User: How does a binder cover a site that scatters nonpolar side chains among threonines and positively charged arginines? The target is a bacterial addiction module toxin of the HicA family, and the binder is a 76-residue minibinder.

Target sequence: MSKVRPLPYREVIKKLRKLGFILRRTTGGSHEIWWNENTKKTCVVPHHREVATGTLKNIIRQTGVNEEKFLSV

Starting binder: QEFRFDLNSERNEERAEEGAALALLNPDDERLFRRYYRLARRYLQAAEAQGRRSEILEEIARLLEQAEEFAEEQQQ

In silico complex, binder last:
Amino acid sequence: MSKVRPLPYREVIKKLRKLGFILRRTTGGSHEIWWNENTKKTCVVPHHREVATGTLKNIIRQTGVNEEKFLSV
Amino acid sequence: QEFRFDLNSERNEERAEEGAALALLNPDDERLFRRYYRLARRYLQAAEAQGRRSEILEEIARLLEQAEEFAEEQQQ
């Protein structure tokens, strides 16, 4: 069973940084593109105060780590 | 007559990048994925056909490549 729940944007980017992602660009809309030079993974994050569960699951999938790892960092 | 994008418009390039990002973020919404993927793919193909290069075009290509990987996983 997935334990993913909505998280504040601030918590999401804090975890991304711990995983080695850095902010690469902001699109012309309301999305940010984060990049991990070591894994060569791209992660798209919407710039919303709170990241809904479905979106967060897709963000975690983009990071390349499993949900347990992402939530524990 | 070729389908044309205004390749000198920052707005169109930004729209294509946003489309690629939305395709990657919404792999489970097949209708949205197809719409955004095709928009971004058409722009990238048009820009490449005209020999255009930019950091944004490279980013679009990376986003679409990762979106394709997610779409392939959905087929299983």

Model: It has to bury the nonpolar patches while leaving polar groups with partners or access to water. The starting design uses its first and third helices and a loop to meet the target's strands, a loop and a helical stretch. All structures and binding outcomes here are computed predictions, not measurements. Mutations always refer to the binder, and each variant is compared with the incumbent, the best design so far.

User: Gain, loss or no change from E18D with R62V?

Model: A predicted loss. In helix 1, E18 hydrogen bonds to target T27 and H31, while the shorter aspartate keeps only the T27 bond. In helix 3, R62 lies against target W35, near the like charge of R24, while valine merely grazes target T42. Either lost contact could be responsible.

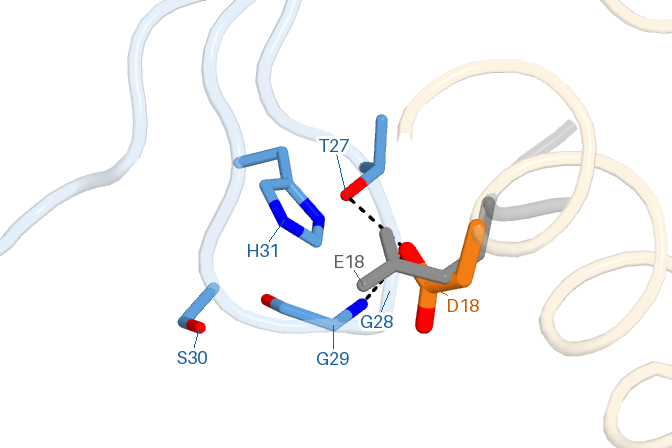
E18D beside target T27 and H31, with the old side chain gray, the new one orange and target residues blue. The close-ups each come from a single predicted structure, whose polar contacts are dashed; the description keeps to bonds found in a majority of the models.

User: True or false: with A21L, the binder no longer binds as well as the incumbent.

Model: True, it is predicted to bind far less well. A21 in helix 1 rests against V44 on a target strand, and with leucine the binder has no reliable placement. The space is probably too tight for a larger side chain.

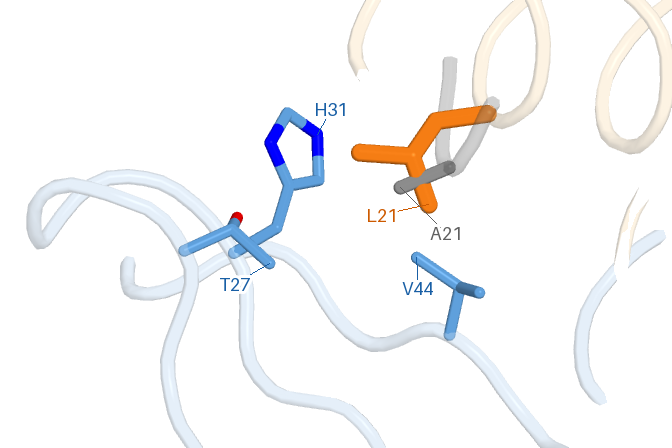
A21L with target T27, H31 and V44.

User: Does E14S with A21Q bring about stronger binding than the incumbent's?

Model: No, predicted binding weakens sharply, and no convincing complex emerges. E14 in helix 1 normally touches target G28. Glutamine at binder position 21 may crowd target V44, though the two effects cannot be separated.

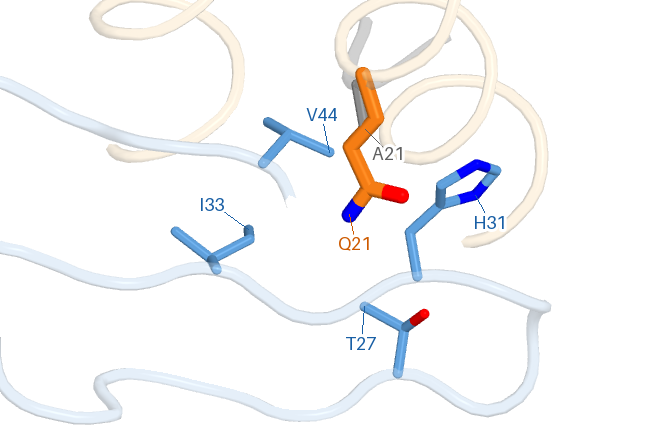
A21Q among target T27, H31, I33 and V44.

User: Would the variant with E17D and Q74L bind more weakly than the incumbent, or more strongly?

Model: Much more strongly, by prediction, so it becomes the incumbent and both mutations carry forward. D17 in helix 1 keeps the salt bridge to target R25 and the contact with T27, giving up I33. In helix 3, Q74 only brushes target R61, whereas leucine lies against it, plausibly using the arginine's nonpolar stem.

Elsewhere, binder D28 gains a hydrogen bond to target N58, and binder E55 and E59 gain salt bridges to target R24 and R25 respectively. Some contacts fade, including a backbone hydrogen bond between binder F70 and target R61. Neither mutation can take the credit alone.

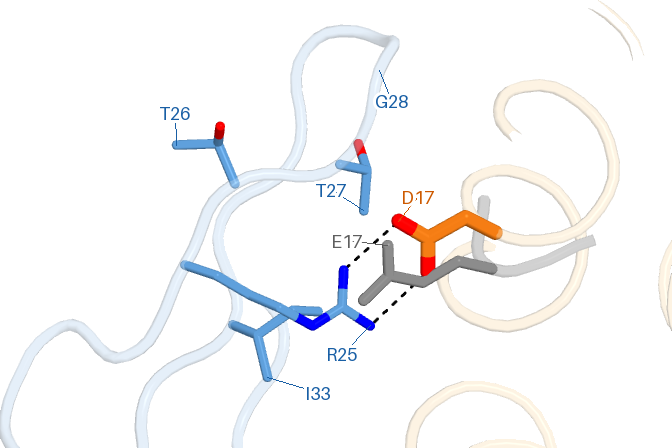
E17D with target R25, T27 and I33.

User: Gain, loss or no change from L24D with F70H?

Model: A large predicted loss, with no dependable binding arrangement. L24 in helix 1 covers target V44 and Q62, and F70 in helix 3 leans on target R61 and Q62. Burying aspartate's charge beside a valine is probably costly, but the histidine may contribute.

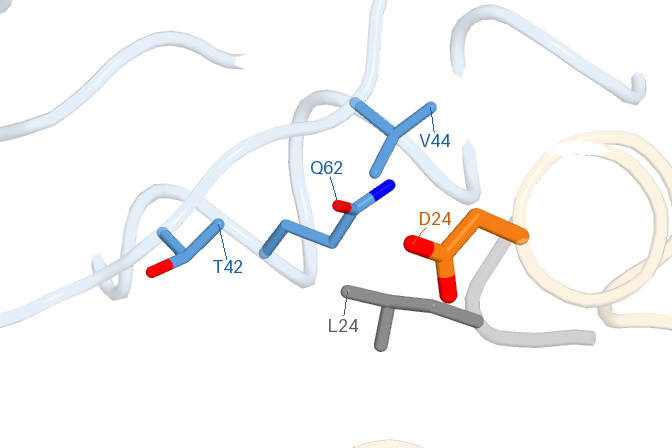
L24D overlaid on the incumbent's pose, with target T42, V44 and Q62.

User: True or false: with Q66R, the binder no longer matches the incumbent.

Model: True, modelled binding is far weaker, and the binder's position becomes uncertain. Q66 in helix 3 hydrogen bonds to target T42. Arginine may be too long here, or its charge unwelcome near target K40 and K41.

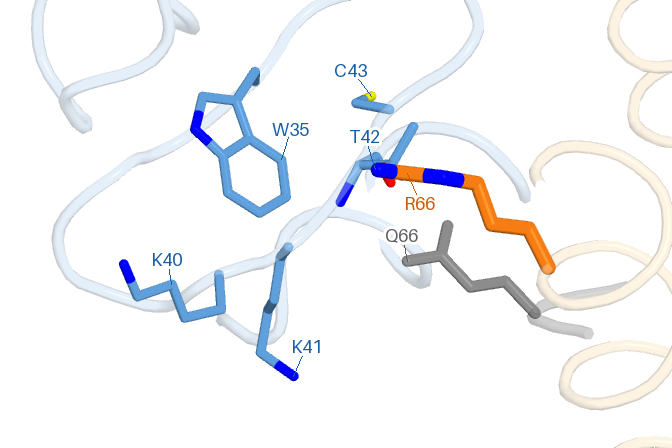
Q66R overlaid on the incumbent's pose, with target W35, K40, K41 and T42.

User: Does I56V with E72R strengthen binding?

Model: No, predicted binding falls steeply, leaving no trustworthy pose. Both sit in helix 3, where I56 only skims target R25 and E72 has no steady target contact. These contacts do not explain so large a loss.

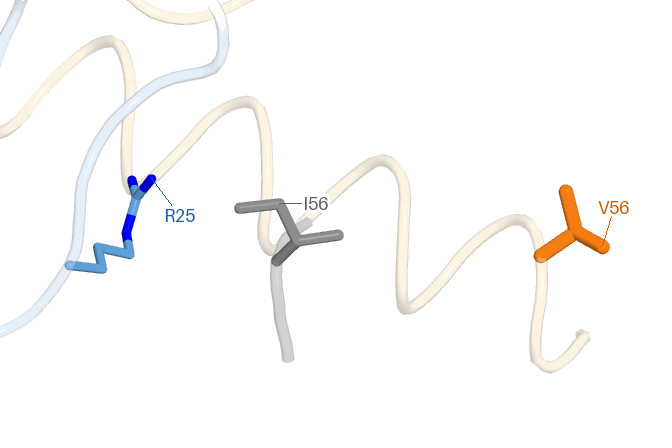
I56V overlaid on the incumbent's pose, beside target R25.

User: Would the variant with A21F and F70E bind more weakly or more strongly?

Model: Far more weakly, the prediction says, with no settled pose. A phenyl ring probably cannot fit where binder A21 meets target V44. Glutamate also replaces the ring lying on target R61 and Q62, so the blame may be shared.

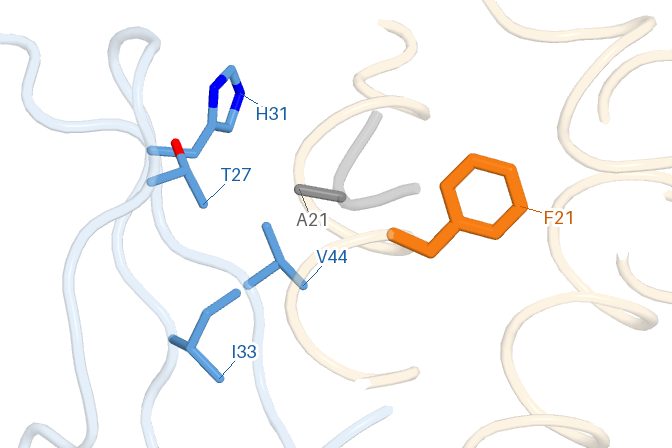
A21F among target T27, H31, I33 and V44.

User: Gain, loss or no change from L22S?

Model: A large computed loss. L22 in helix 1 sits against target H31, and the serine variant cannot be placed with confidence. A small polar side chain probably offers too little surface to the histidine ring.

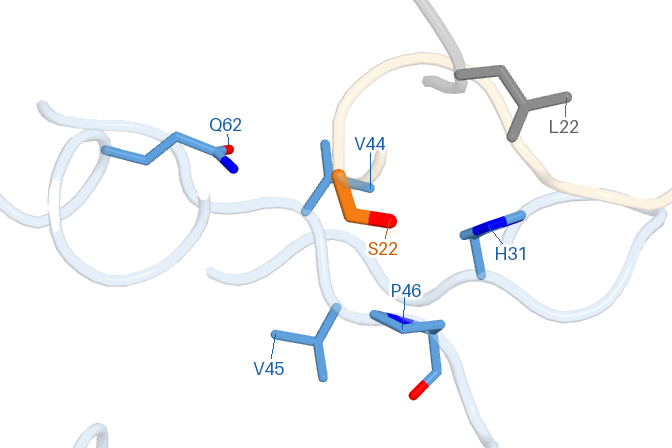
L22S overlaid on the incumbent's pose, with target H31, V44 and P46.

User: True or false: with L22Y, the binder no longer binds as well as the incumbent.

Model: False; it is predicted to bind about as well, and the incumbent stays. Tyrosine touches target H31 more lightly than leucine does. Binder E18 stops packing against that histidine but gains a hydrogen bond to target S30, while binder A21 now meets target H31. These shifts may offset one another.

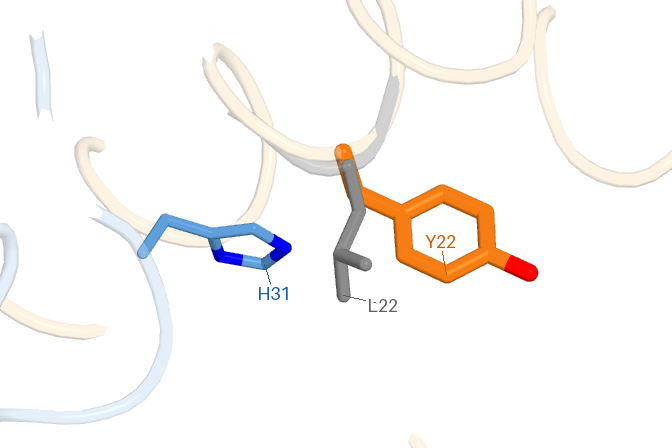
L22Y beside target H31.

User: Does L63I bring about stronger binding?

Model: No; computed binding roughly matches the incumbent's, so leucine stays. L63 in helix 3 contacts target I33, and isoleucine reaches both I33 and T42. Some packing appears elsewhere, while binder Q66 loses its hydrogen bond to target T42. Either nonpolar shape seems to suit these strands.

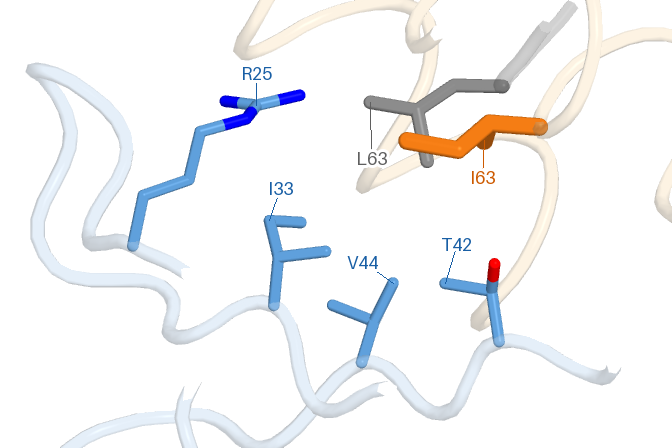
L63I with target R25, I33, T42 and V44.

User: Would the A21S variant bind more weakly or more strongly?

Model: Much more weakly, by prediction, with no clear docking position. Serine is only slightly larger than alanine, so bulk may not be the whole story. Its hydroxyl probably sheds water against target V44 without finding a hydrogen bond partner.

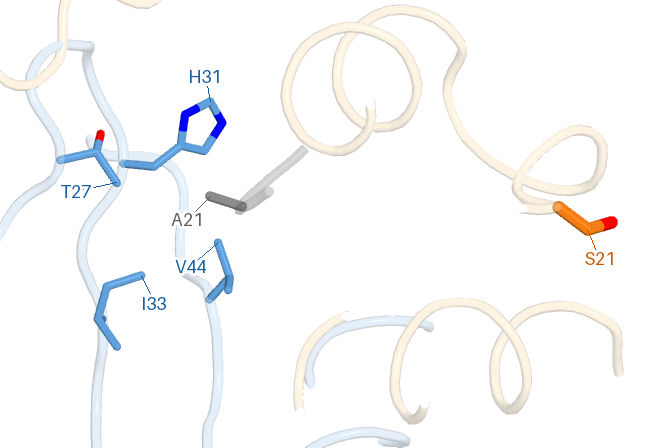
A21S overlaid on the incumbent's pose, with target H31, I33 and V44.

User: Gain, loss or no change from I56T with F70L?

Model: A heavy predicted loss, without a credible complex. Threonine shortens the side chain near target R25 and makes it polar, while leucine replaces the flat ring against target R61 and Q62. The contacts do not reveal which matters more.

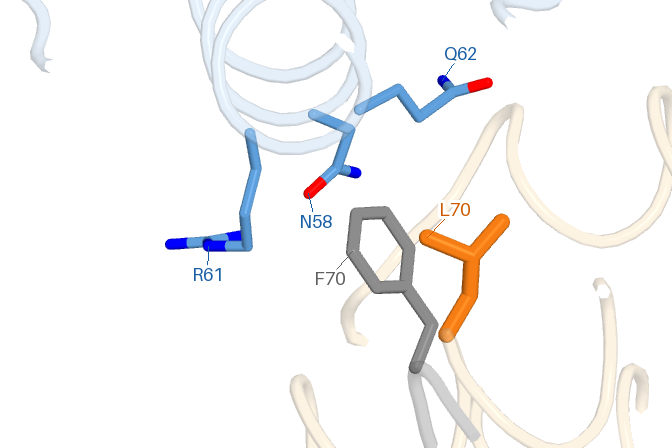
F70L overlaid on the incumbent's pose, with target N58, R61 and Q62.

User: True or false: with F70Q, the binder no longer matches the incumbent's binding strength.

Model: False; it is predicted to bind better, and F70Q joins E17D and Q74L in the new incumbent. Glutamine still lies along target R61 and Q62 and adds a hydrogen bond to the R61 backbone, which a phenyl ring cannot supply. That plausibly explains the gain. Binder L24 and L63 also pick up target T42, and binder R62 meets target W35, while binder Q66 trades its earlier T42 hydrogen bond for bonds to the target backbone.

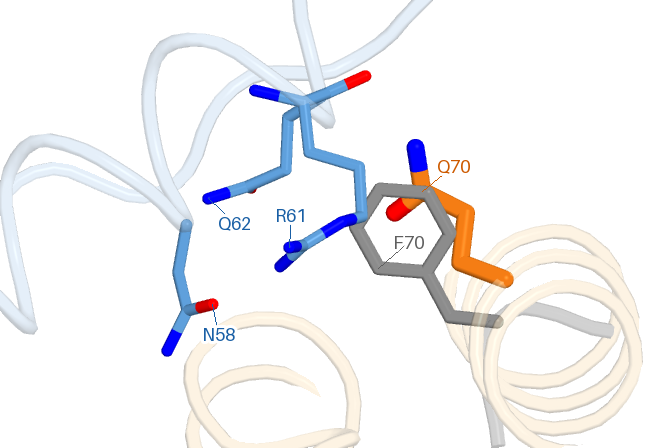
F70Q with target N58, R61 and Q62.

User: Does L24A with P27V bring about stronger binding than this incumbent's?

Model: No, modelled binding weakens greatly and the pose becomes unreliable. L24 spans target T42, V44 and Q62, a reach that alanine probably lacks. P27 in the binder's loop only grazes target N58 and R61, but either mutation could be responsible.

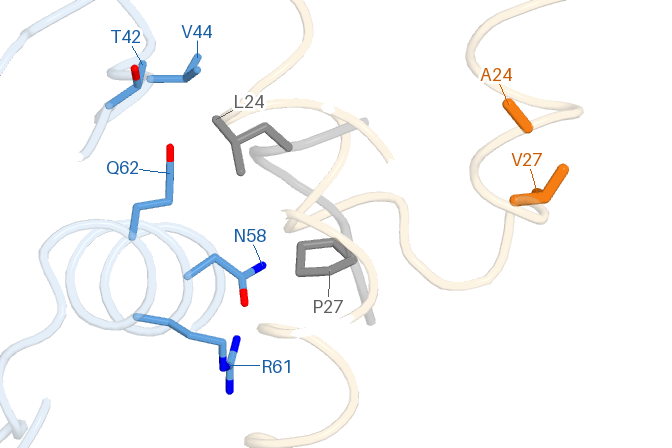
L24A and P27V overlaid on the incumbent's pose, with target T42, V44, N58, R61 and Q62.

User: Would the E18A variant bind more weakly or more strongly?

Model: Far more weakly is the expectation, with no well-defined complex. Alanine cannot make E18's hydrogen bonds to target T27 and H31, which suggests that they anchor helix 1. The earlier loss with E18D and R62V fits that reading.

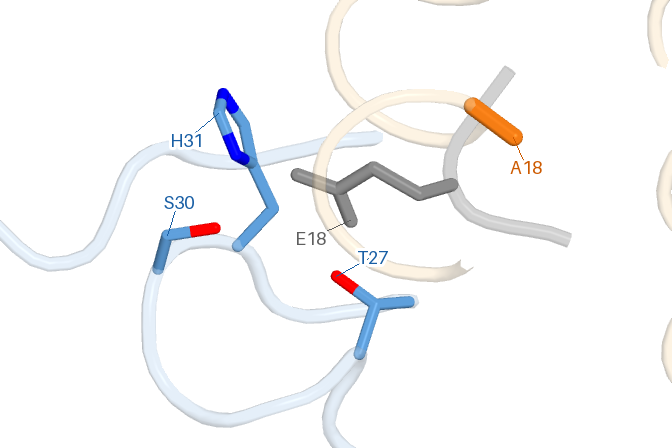
E18A with target T27, S30 and H31.

User: Gain, loss or no change from L22S with Q66R?

Model: A large predicted loss, with no secure placement. Binder L22 covers target H31, and binder Q66 hydrogen bonds to the backbone of target T42 and Q62. Each mutation is damaging alone in the previous incumbent, and having Q70 in the binder does not rescue the pair.

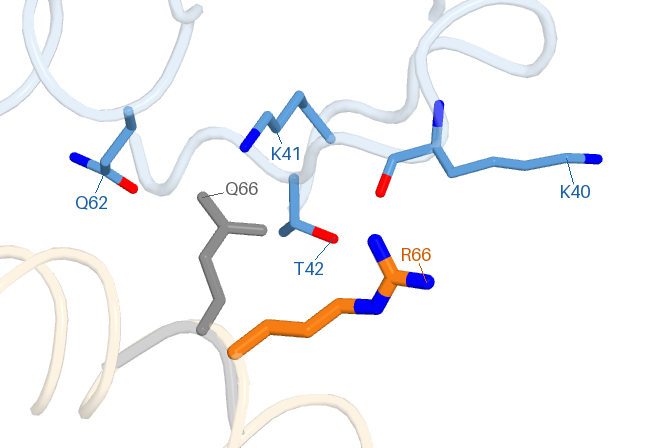
Q66R overlaid on the incumbent's pose, with target K40, K41, T42 and Q62.

User: True or false: with P27V alone, the binder no longer binds as well as the incumbent.

Model: True, predicted binding is far poorer and the pose is in doubt. Proline's faint contacts with target N58 and R61 do not explain this. Its rigid ring may shape the loop so that binder L25 and D28 can reach target N58. This also means the earlier paired loss cannot be pinned on L24A.

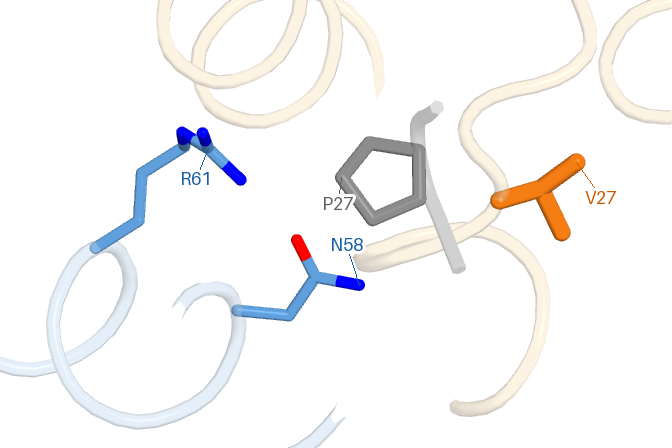
P27V overlaid on the incumbent's pose, with target N58 and R61.

User: Which design is best overall?

Model: The one carrying E17D, F70Q and Q74L. It is predicted to bind far better than the starting design, with a confidently modelled interface.

Final binder: QEFRFDLNSERNEERADEGAALALLNPDDERLFRRYYRLARRYLQAAEAQGRRSEILEEIARLLEQAEEQAEELQQ

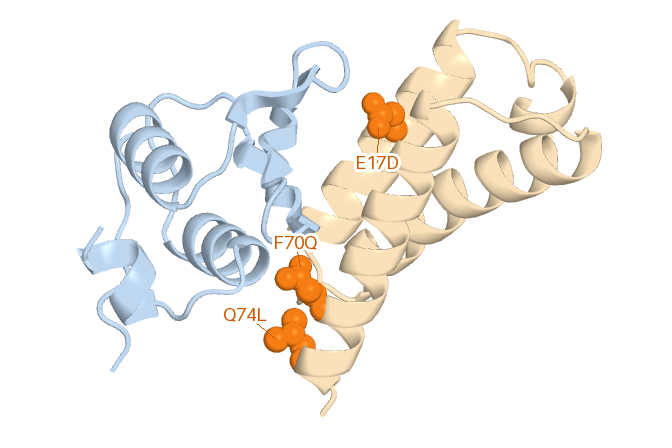
The whole final complex, with the target pale blue, the binder pale orange and the side chains from E17D, F70Q and Q74L as orange spheres.

User: What does this target want from a binder?

Model: The predictions favor a close-fitting nonpolar center with polar anchors around it. In binder helix 1, that means alanine at 21 against target V44, alongside leucines at 24 and 25. Binder position 22 suits a substantial side chain, leucine or tyrosine, near target H31, and position 18 suits a glutamate that reaches target T27 and H31. The binder's loop does best keeping P27, with D28 bonding to target N58.

Acidic binder residues D17 and E59 pair with target R25, and E59 also with target R24. In helix 3, the predictions favor leucine or isoleucine at 63 and glutamines at 66 and 70 that bond to the target backbone. Leucine at 74 suits target R61, though its benefit is seen only together with E17D.

The binder changes to avoid are bulk or polarity at 21, serine at 22, removal of the acid at 18, valine at 27 and arginine at 66. Binder L24 and I56 also merit caution, since every variant that alters them is predicted to bind far worse, although always with a second mutation present.